User: The target is a multicopper oxidase domain-containing protein from unclassified Moorena.

Target sequence: MDGVTSIGKGKETVYEFEAKPYGVHLYHCHVSPVTRHISKGLYGMFIIDPPRKRPPADEIVLVMSGYDIDGDIKTEDIKTNELYAFNGLPDFYNKHPIPIYQNQLIRLYILNMIEYDVAVTFHIHANMFKVYPTGCTIKPTLKTDVITMGTAERHILEFAYSFPGNYMFHPHQDQIAENGCMGQFSVIPSNKFLEQ

Starting minibinder: DDDDDDRNIRIVLIIRLSSDTVYELNIRISPDRKELTVKKVKVLADGIVEETEFTLDDNADDVTVSEEDGVYTIKIADLVTLELKN

Computed backbone of the complex, before any changes:
């Protein structure tokens, strides 16, 4: 599922990319060598917009990842991550909530790149989101507050919060959330510009 | 019939350099494929966020972007080279 490919001269395989299909496409490039104490990775997504523009929204990109910190090969029966993150920094968005405006449509591009844990169930508090699977549709297929995502799954999720406050978002697996894959939205009153 | 001429292509790359430093590279290619912009965001675990935006032939210390004959070359430090064709 690659819309764009890196191609070296002299070994030319040319992928002519016609921006079809639209959606959220996976790009994953392992940076070698991996350091012994922190797995290094390059994760990414290609976002190809549909021919008819989606409604205006504030956009957020979140990539979920897990890290096997001890670096040793464990038994083939059990491999585990010790840390998890949104966008590569454990606990970052829990310590630094993402500001969003009250009633502003949010378009969240979310990708699960957690290895070893087969799936996560991404959850937002006190709200529901519309799901556009893989971003390959302009109409949502469901509205929910928890979505199951296997490794490499990605979606567009759309929502807005009606009331100011801080609201958590995280995979519903406590081990994953508590070890770094936790964040908050900070919903700011929509009349903030009326302050002096 | 070519919806593809009206579509933005956006590439978001997350580069984890260490336990406390991440680059987010946001690449946007315009619908007519004539414009390419790159926004580099350096995120530090203590909450510092540094943004730099550049276009074709601009250079930052650890990201370079160039174009030749419709092929865009994006080099991210010594980590990865991405070639994009339309």
């Amino acid at each position: 599922m690659d819309g764009v490919t890196s191609i070296g001269k002299g070994k030319e395989t040319v992928y002519e990319f016609e921006a079809k299909p639209y959606g959220v496409h996976l790009y994953h490039c392992h940076v070698s060598p991996v350091t012994r104490h922190i797995s290094k990775g390059l994760y990414g997504m290609f976002i190809i917009d549909p021919p008819r523009k989606r409604p205006p929204a504030d956009e957020i990109v979140l990539v979920m990842s897990g890290y096997d910190i001890d670096g040793d090969i464990k038994t083939e029966d059990i491999k585990t991550n010790e840390l998890y993150a949104f966008n590569g920094l454990p606990d970052f968005y829990n310590k630094h909530p993402i500001p969003i405006y009250q009633n502003q449509l949010i378009r969240l591009y979310i990708l699960n790149m957690i290895e070893y844990d087969v799936a996560v169930t991404f959850h937002i508090h006190a709200n529901m989101f519309k799901v556009y699977p893989t971003g390959c549709t302009i109409k949502p297929t469901l509205k929910t507050d928890v979505i199951t995502m296997g490794t490499a799954e990605r979606h567009i999720l759309e929502f807005a919060y009606s009331f100011p406050g801080n609201y958590m978002f995280h995979p519903h697996q406590d081990q994953i959330a508590e070890n770094g894959c936790m964040g908050q939205f900070s919903v700011i009153p929509s009349n903030k510009f009326l302050e002096q | 019939d070519d919806d593809d001429d009206d579509r933005n292509i956006r590439i978001v790359l997350i580069i984890r350099l260490s336990s406390d430093t991440v680059y987010e590279l946001n690449i946007r290619i315009s619908p007519d494929r004539k414009e390419l912009t790159v926004k580099k965001v350096k995120v530090l675990a203590d909450g510092i966020v540094e943004e730099t935006e550049f276009t074709l032939d601009d250079n930052a210390d650890d990201v370079t972007v160039s174009e030749e004959d419709g092929v865009y070359t994006i080099k991210i430090a010594d980590l990865v080279t991405l070639e994009l064709k339309n």

Reply: All structures and binding outcomes here are computed, not measured.

User: True or false: in the first trial, L44K+I76F would favor binding relative to the starting design.

Reply: True, by prediction. Binder position 44, in strand 3, only grazes target L89 and F92 as either leucine or lysine, and position 76, in strand 7, has no stable target contact. The contacts don't explain the gain. Both edits carry forward into the reference, the best design so far, on which each trial builds.

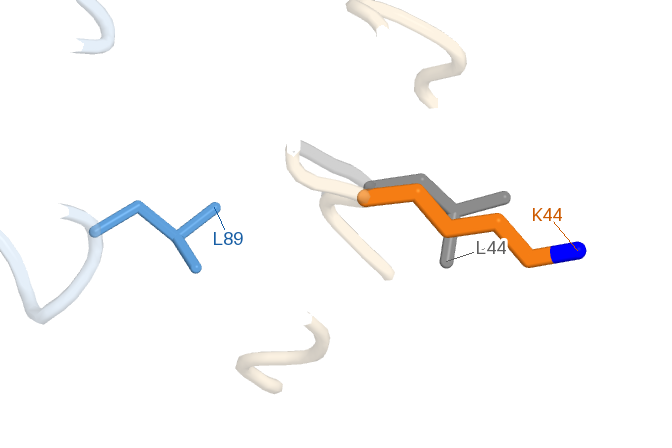
L44K beside target L89, with the old side chain gray, the new one orange and target residues blue. Throughout, dashed lines are the polar contacts of just the one model drawn; the text counts only contacts that most of the models share.

User: Does L82Y+K85V compromise binding relative to the reference?

Reply: Yes, predicted binding weakens, so the reference stays. In binder strand 8, L82 rests against target Y27 and K85 forms a salt bridge with target E16. Neither the larger tyrosine nor the uncharged valine keeps those contacts, and either loss could be responsible.

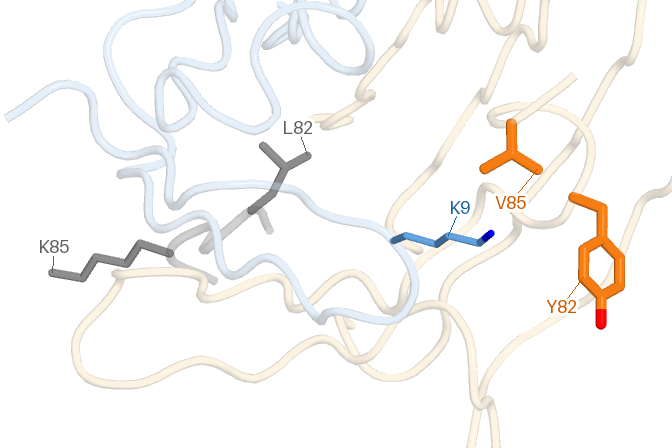
L82Y+K85V near target K9, with the old binder laid onto the new pose.

User: What is the expected outcome of R10Q+V22S?

Reply: Predicted binding drops sharply, and neither edit is kept. Binder R10, in strand 1, forms salt bridges with target D49 and E59 and a hydrogen bond with target Y109. Glutamine keeps the backbone pairing with target I47 and hydrogen-bonds to E59, but has no charge to offer the acidic pair. In strand 2, V22S trades packing against target G88 for a hydrogen bond to the target N87 backbone. The lost salt bridges are a plausible cause, though the edits aren't separated.

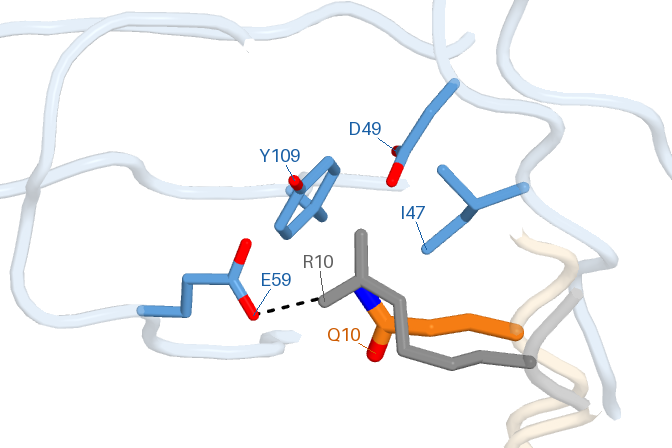
R10Q among target I47, D49, E59 and Y109.

User: True or false: D3Y+R10M+L84T would favor binding.

Reply: False; it is predicted to disfavor binding, and the reference holds. Binder M10 lies against target I47 and Y109 but cannot form arginine's salt bridges, which may contribute. Binder L82 also loses target Y27. L84T, in strand 8, draws closer to target V4, while loop position 3 has no lasting contact either way.

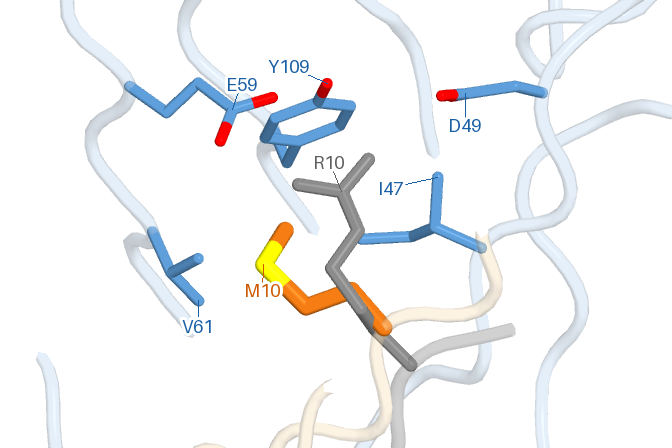
R10M among target I47, D49, E59, V61 and Y109.

User: Does E24D+I29N+L79F compromise binding?

Reply: Yes, predicted binding is far poorer, so the reference stands. Beforehand, binder E24 in strand 2 only brushes target N87 and Y93, and binder I29 and L79 have no stable target contact. The variant cannot be placed reliably, leaving no new contacts to interpret. A polar asparagine replacing I29 might disturb the binder's fold, but that is conjecture.

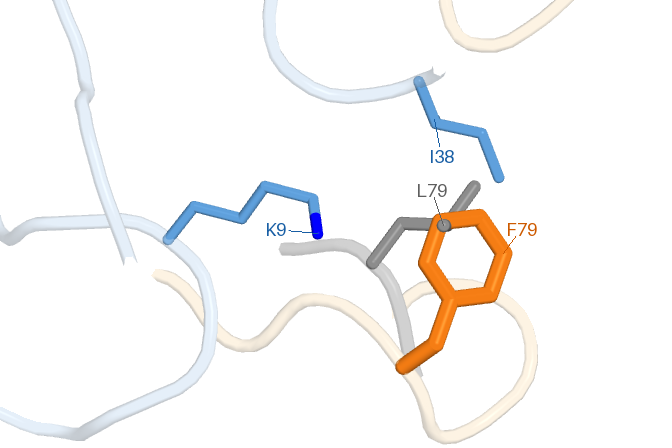
L79F near target K9 and I38, with the variant laid onto the earlier design's pose.

User: What should we expect from D20N+K44V+L79K?

Reply: Modelled binding is much weaker, and the edits are dropped. Binder loop position 20 and strand position 44 remain marginal contacts of target L89. L79K puts a positive charge on strand 8, just within reach of target K11, so repulsion is possible. Elsewhere, binder I14 loses target V63 and binder L82 loses target Y27. No single edit can be blamed.

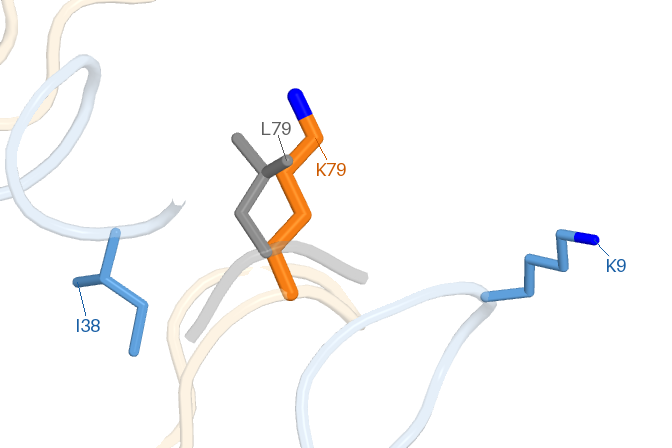
L79K near target K9 and I38.

User: True or false: R10L+L13T would favor binding.

Reply: False; predicted binding is about unchanged, and neither edit is adopted. Binder L10 keeps its contacts with target I47 but lacks both salt bridges. Along strand 1, L13T replaces packing against target Y27 with a hydrogen bond to it, and adds contact with target L42. That may compensate; in any case, binder R10 is not needed in every combination.

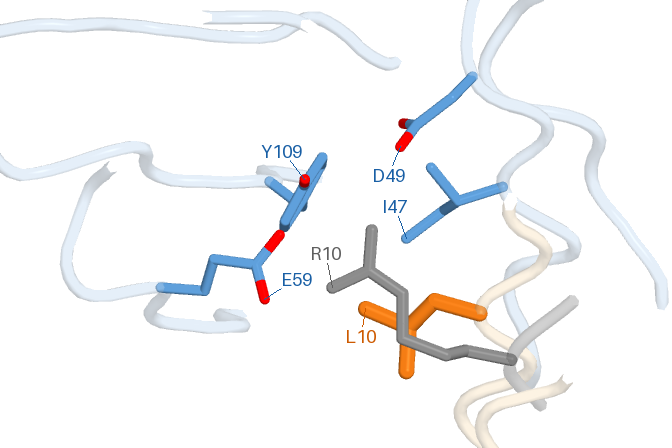
R10L among target I47, D49, E59 and Y109.

User: Does V22S+I29L compromise binding?

Reply: No, it is predicted to roughly match the reference, which stays. Binder S22 keeps valine's contacts with target G88 and L89 and hydrogen-bonds to the target N87 backbone. Binder position 29 remains out of regular contact. Serine seems tolerable here, hinting that the earlier drop involved R10Q or the combination.

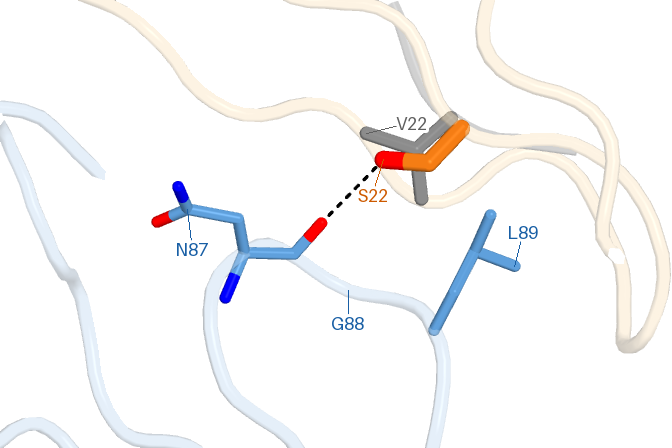
V22S beside target N87, G88 and L89.

User: What is the expected outcome of I48S+D57G+I74V?

Reply: Predicted binding improves, and all three edits join the reference. These positions, in binder strands 4, 5 and 7, lack persistent target contacts before and after. Elsewhere, binder R7 gains a hydrogen bond to the target K20 backbone, and binder I29 and R33 settle against target F17. The effect looks indirect and can't be assigned to one edit.

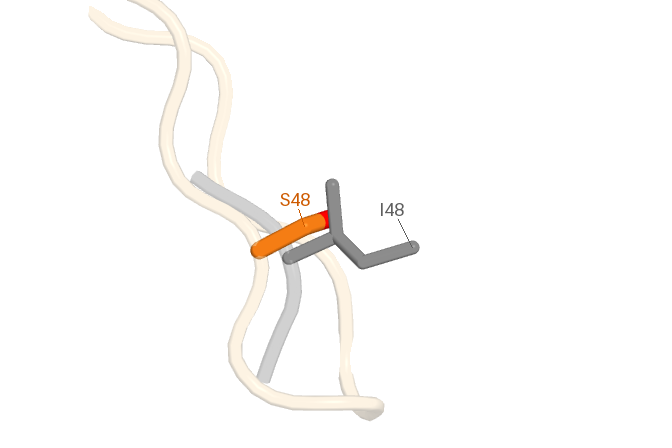
I48S, with no target residue close enough to draw.

User: True or false: R16Y+L84F would favor binding.

Reply: False; computed binding falls steeply, and both are discarded. Binder R16, in strand 1, lies along target K40, Y67 and G88 and hydrogen-bonds to the backbones of target G41 and G88. Tyrosine keeps only Y67, the pose shifts, and binder R10 loses its bridge to target D49. A rigid ring may fit this loop-lined site poorly. L84F preserves contact with target Y15 and F17, though its bulk could also contribute.

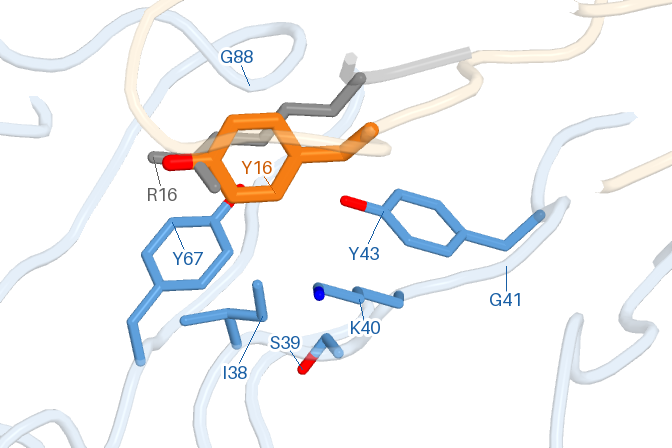
R16Y among target K40, G41, Y67, G88 and their neighbors.

User: Does D20N+V43I compromise binding?

Reply: No, predicted binding is about level, and the reference remains. Binder position 43, in strand 3, meets hydrophobic target L89 and F92 as valine or isoleucine. Binder position 20 only skims L89, charged or not.

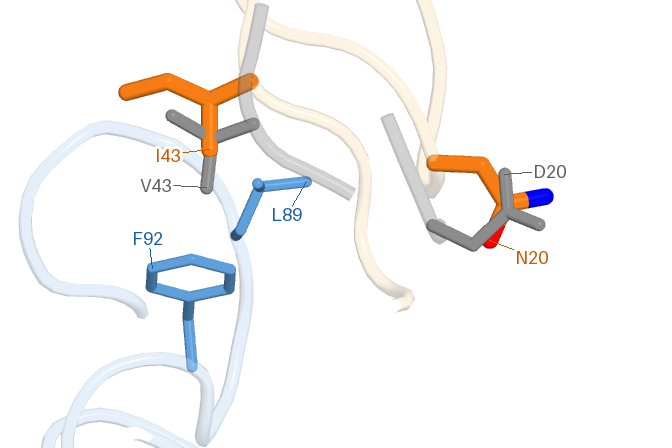
D20N+V43I near target L89 and F92.

User: What should we expect from V43I+S66T?

Reply: Binding is expected to stay about the same, so neither carries forward. Isoleucine again keeps valine's contacts, suggesting its extra carbon adds little. Binder position 66, in strand 6, stays off the interface. Binder T81 loses target E12 and T13 without evident cost.

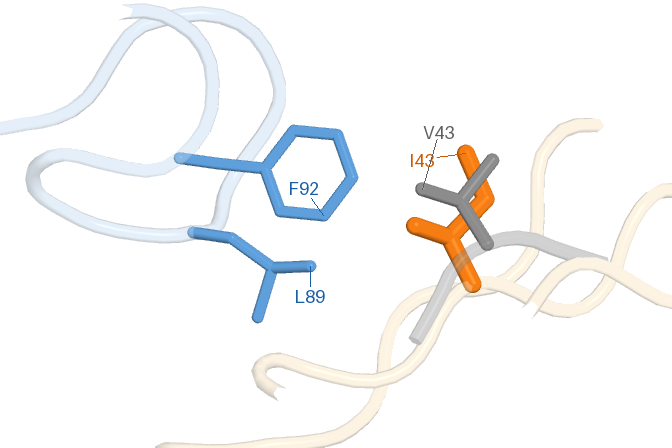
V43I against target L89 and F92.

User: True or false: V41I+T55G+N59S would favor binding.

Reply: False; modelled binding declines, and the reference holds. Binder I41, in strand 3, reaches target L89 and F92, which valine didn't reliably do, while binder positions 55 and 59 stay uninvolved. Despite other new contacts, binder R7, I9 and R10 lose interactions with target P51, F46 and D49, respectively. Those losses may outweigh the gains.

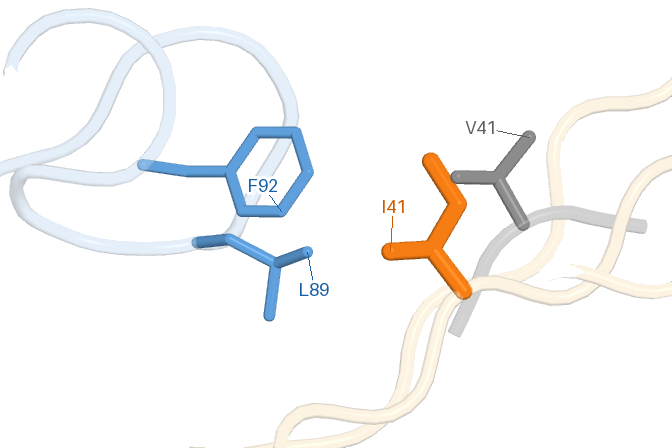
V41I near target L89 and F92, with the old binder laid onto the new pose.

User: Does D1G+D20N compromise binding?

Reply: Yes, by prediction, so both are dropped. Each removes a negative charge from a binder loop, with position 1 still disengaged and 20 still grazing target L89. Binder V41 and V49 gain target F92, but binder R10 loses its bonds to target D49 and Y109, and binder I29 leaves target F17. These indirect losses may account for the decline.

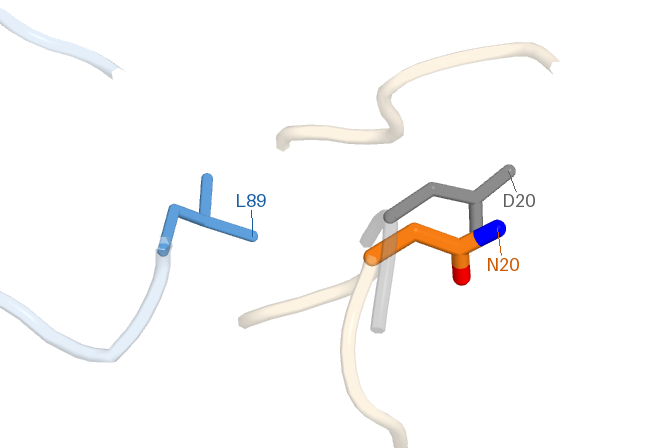
D20N beside target L89.

User: What is the expected outcome of R28S+K44A?

Reply: Predicted binding is essentially unchanged, and the reference stays. Binder position 28, in strand 2, has no regular target contact either way, and alanine at 44 brushes target L89 and F92 as lysine did. Neither positive charge appears necessary.

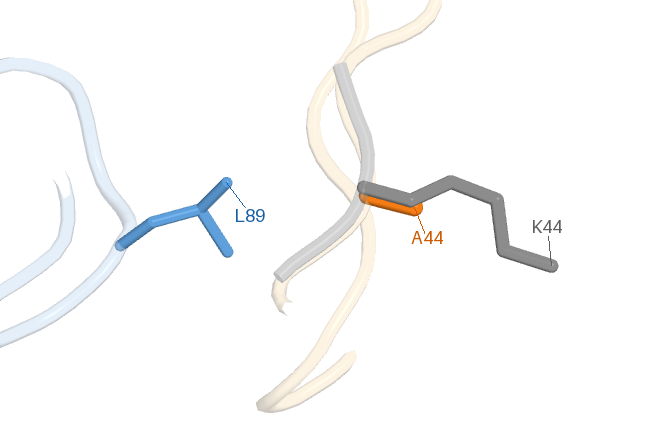
K44A beside target L89.

User: Which design is best overall?

Reply: The one carrying L44K+I48S+D57G+I74V+I76F, with far better predicted binding than the start and a confidently modelled interface.

Final sequence: DDDDDDRNIRIVLIIRLSSDTVYELNIRISPDRKELTVKKVKVKADGSVEETEFTLGDNADDVTVSEEDGVYTVKFADLVTLELKN

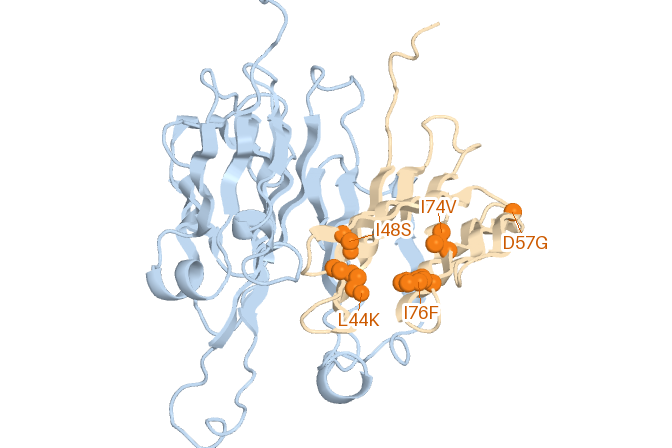
The final complex, with the target pale blue, the binder pale orange and side chains that differ from the start as orange spheres.

User: What does this target want from a binder?

Reply: The predictions favor backbone pairing along two binder strands: strand 1 with target G41 to I47, and strand 8 with target T13 to F17. Hydrophobic binder residues accompany it, including I9, I11 through I15, V80, L82 and L84.

They favor arginine at binder position 10, facing target D49 and E59, although leucine is tolerated alongside L13T, and arginine at 16, reaching target Y67 and G88. Binder position 43 suits valine or isoleucine against target L89 and F92, and position 22 appears to accept valine or serine.

They disfavor the combinations placing tyrosine at binder position 16 or 82, glutamine or methionine at 10, or phenylalanine or lysine at 79, though none is tested alone. Both predicted gains come from edits at or beyond the interface's edge that leave the paired strands' sequences intact.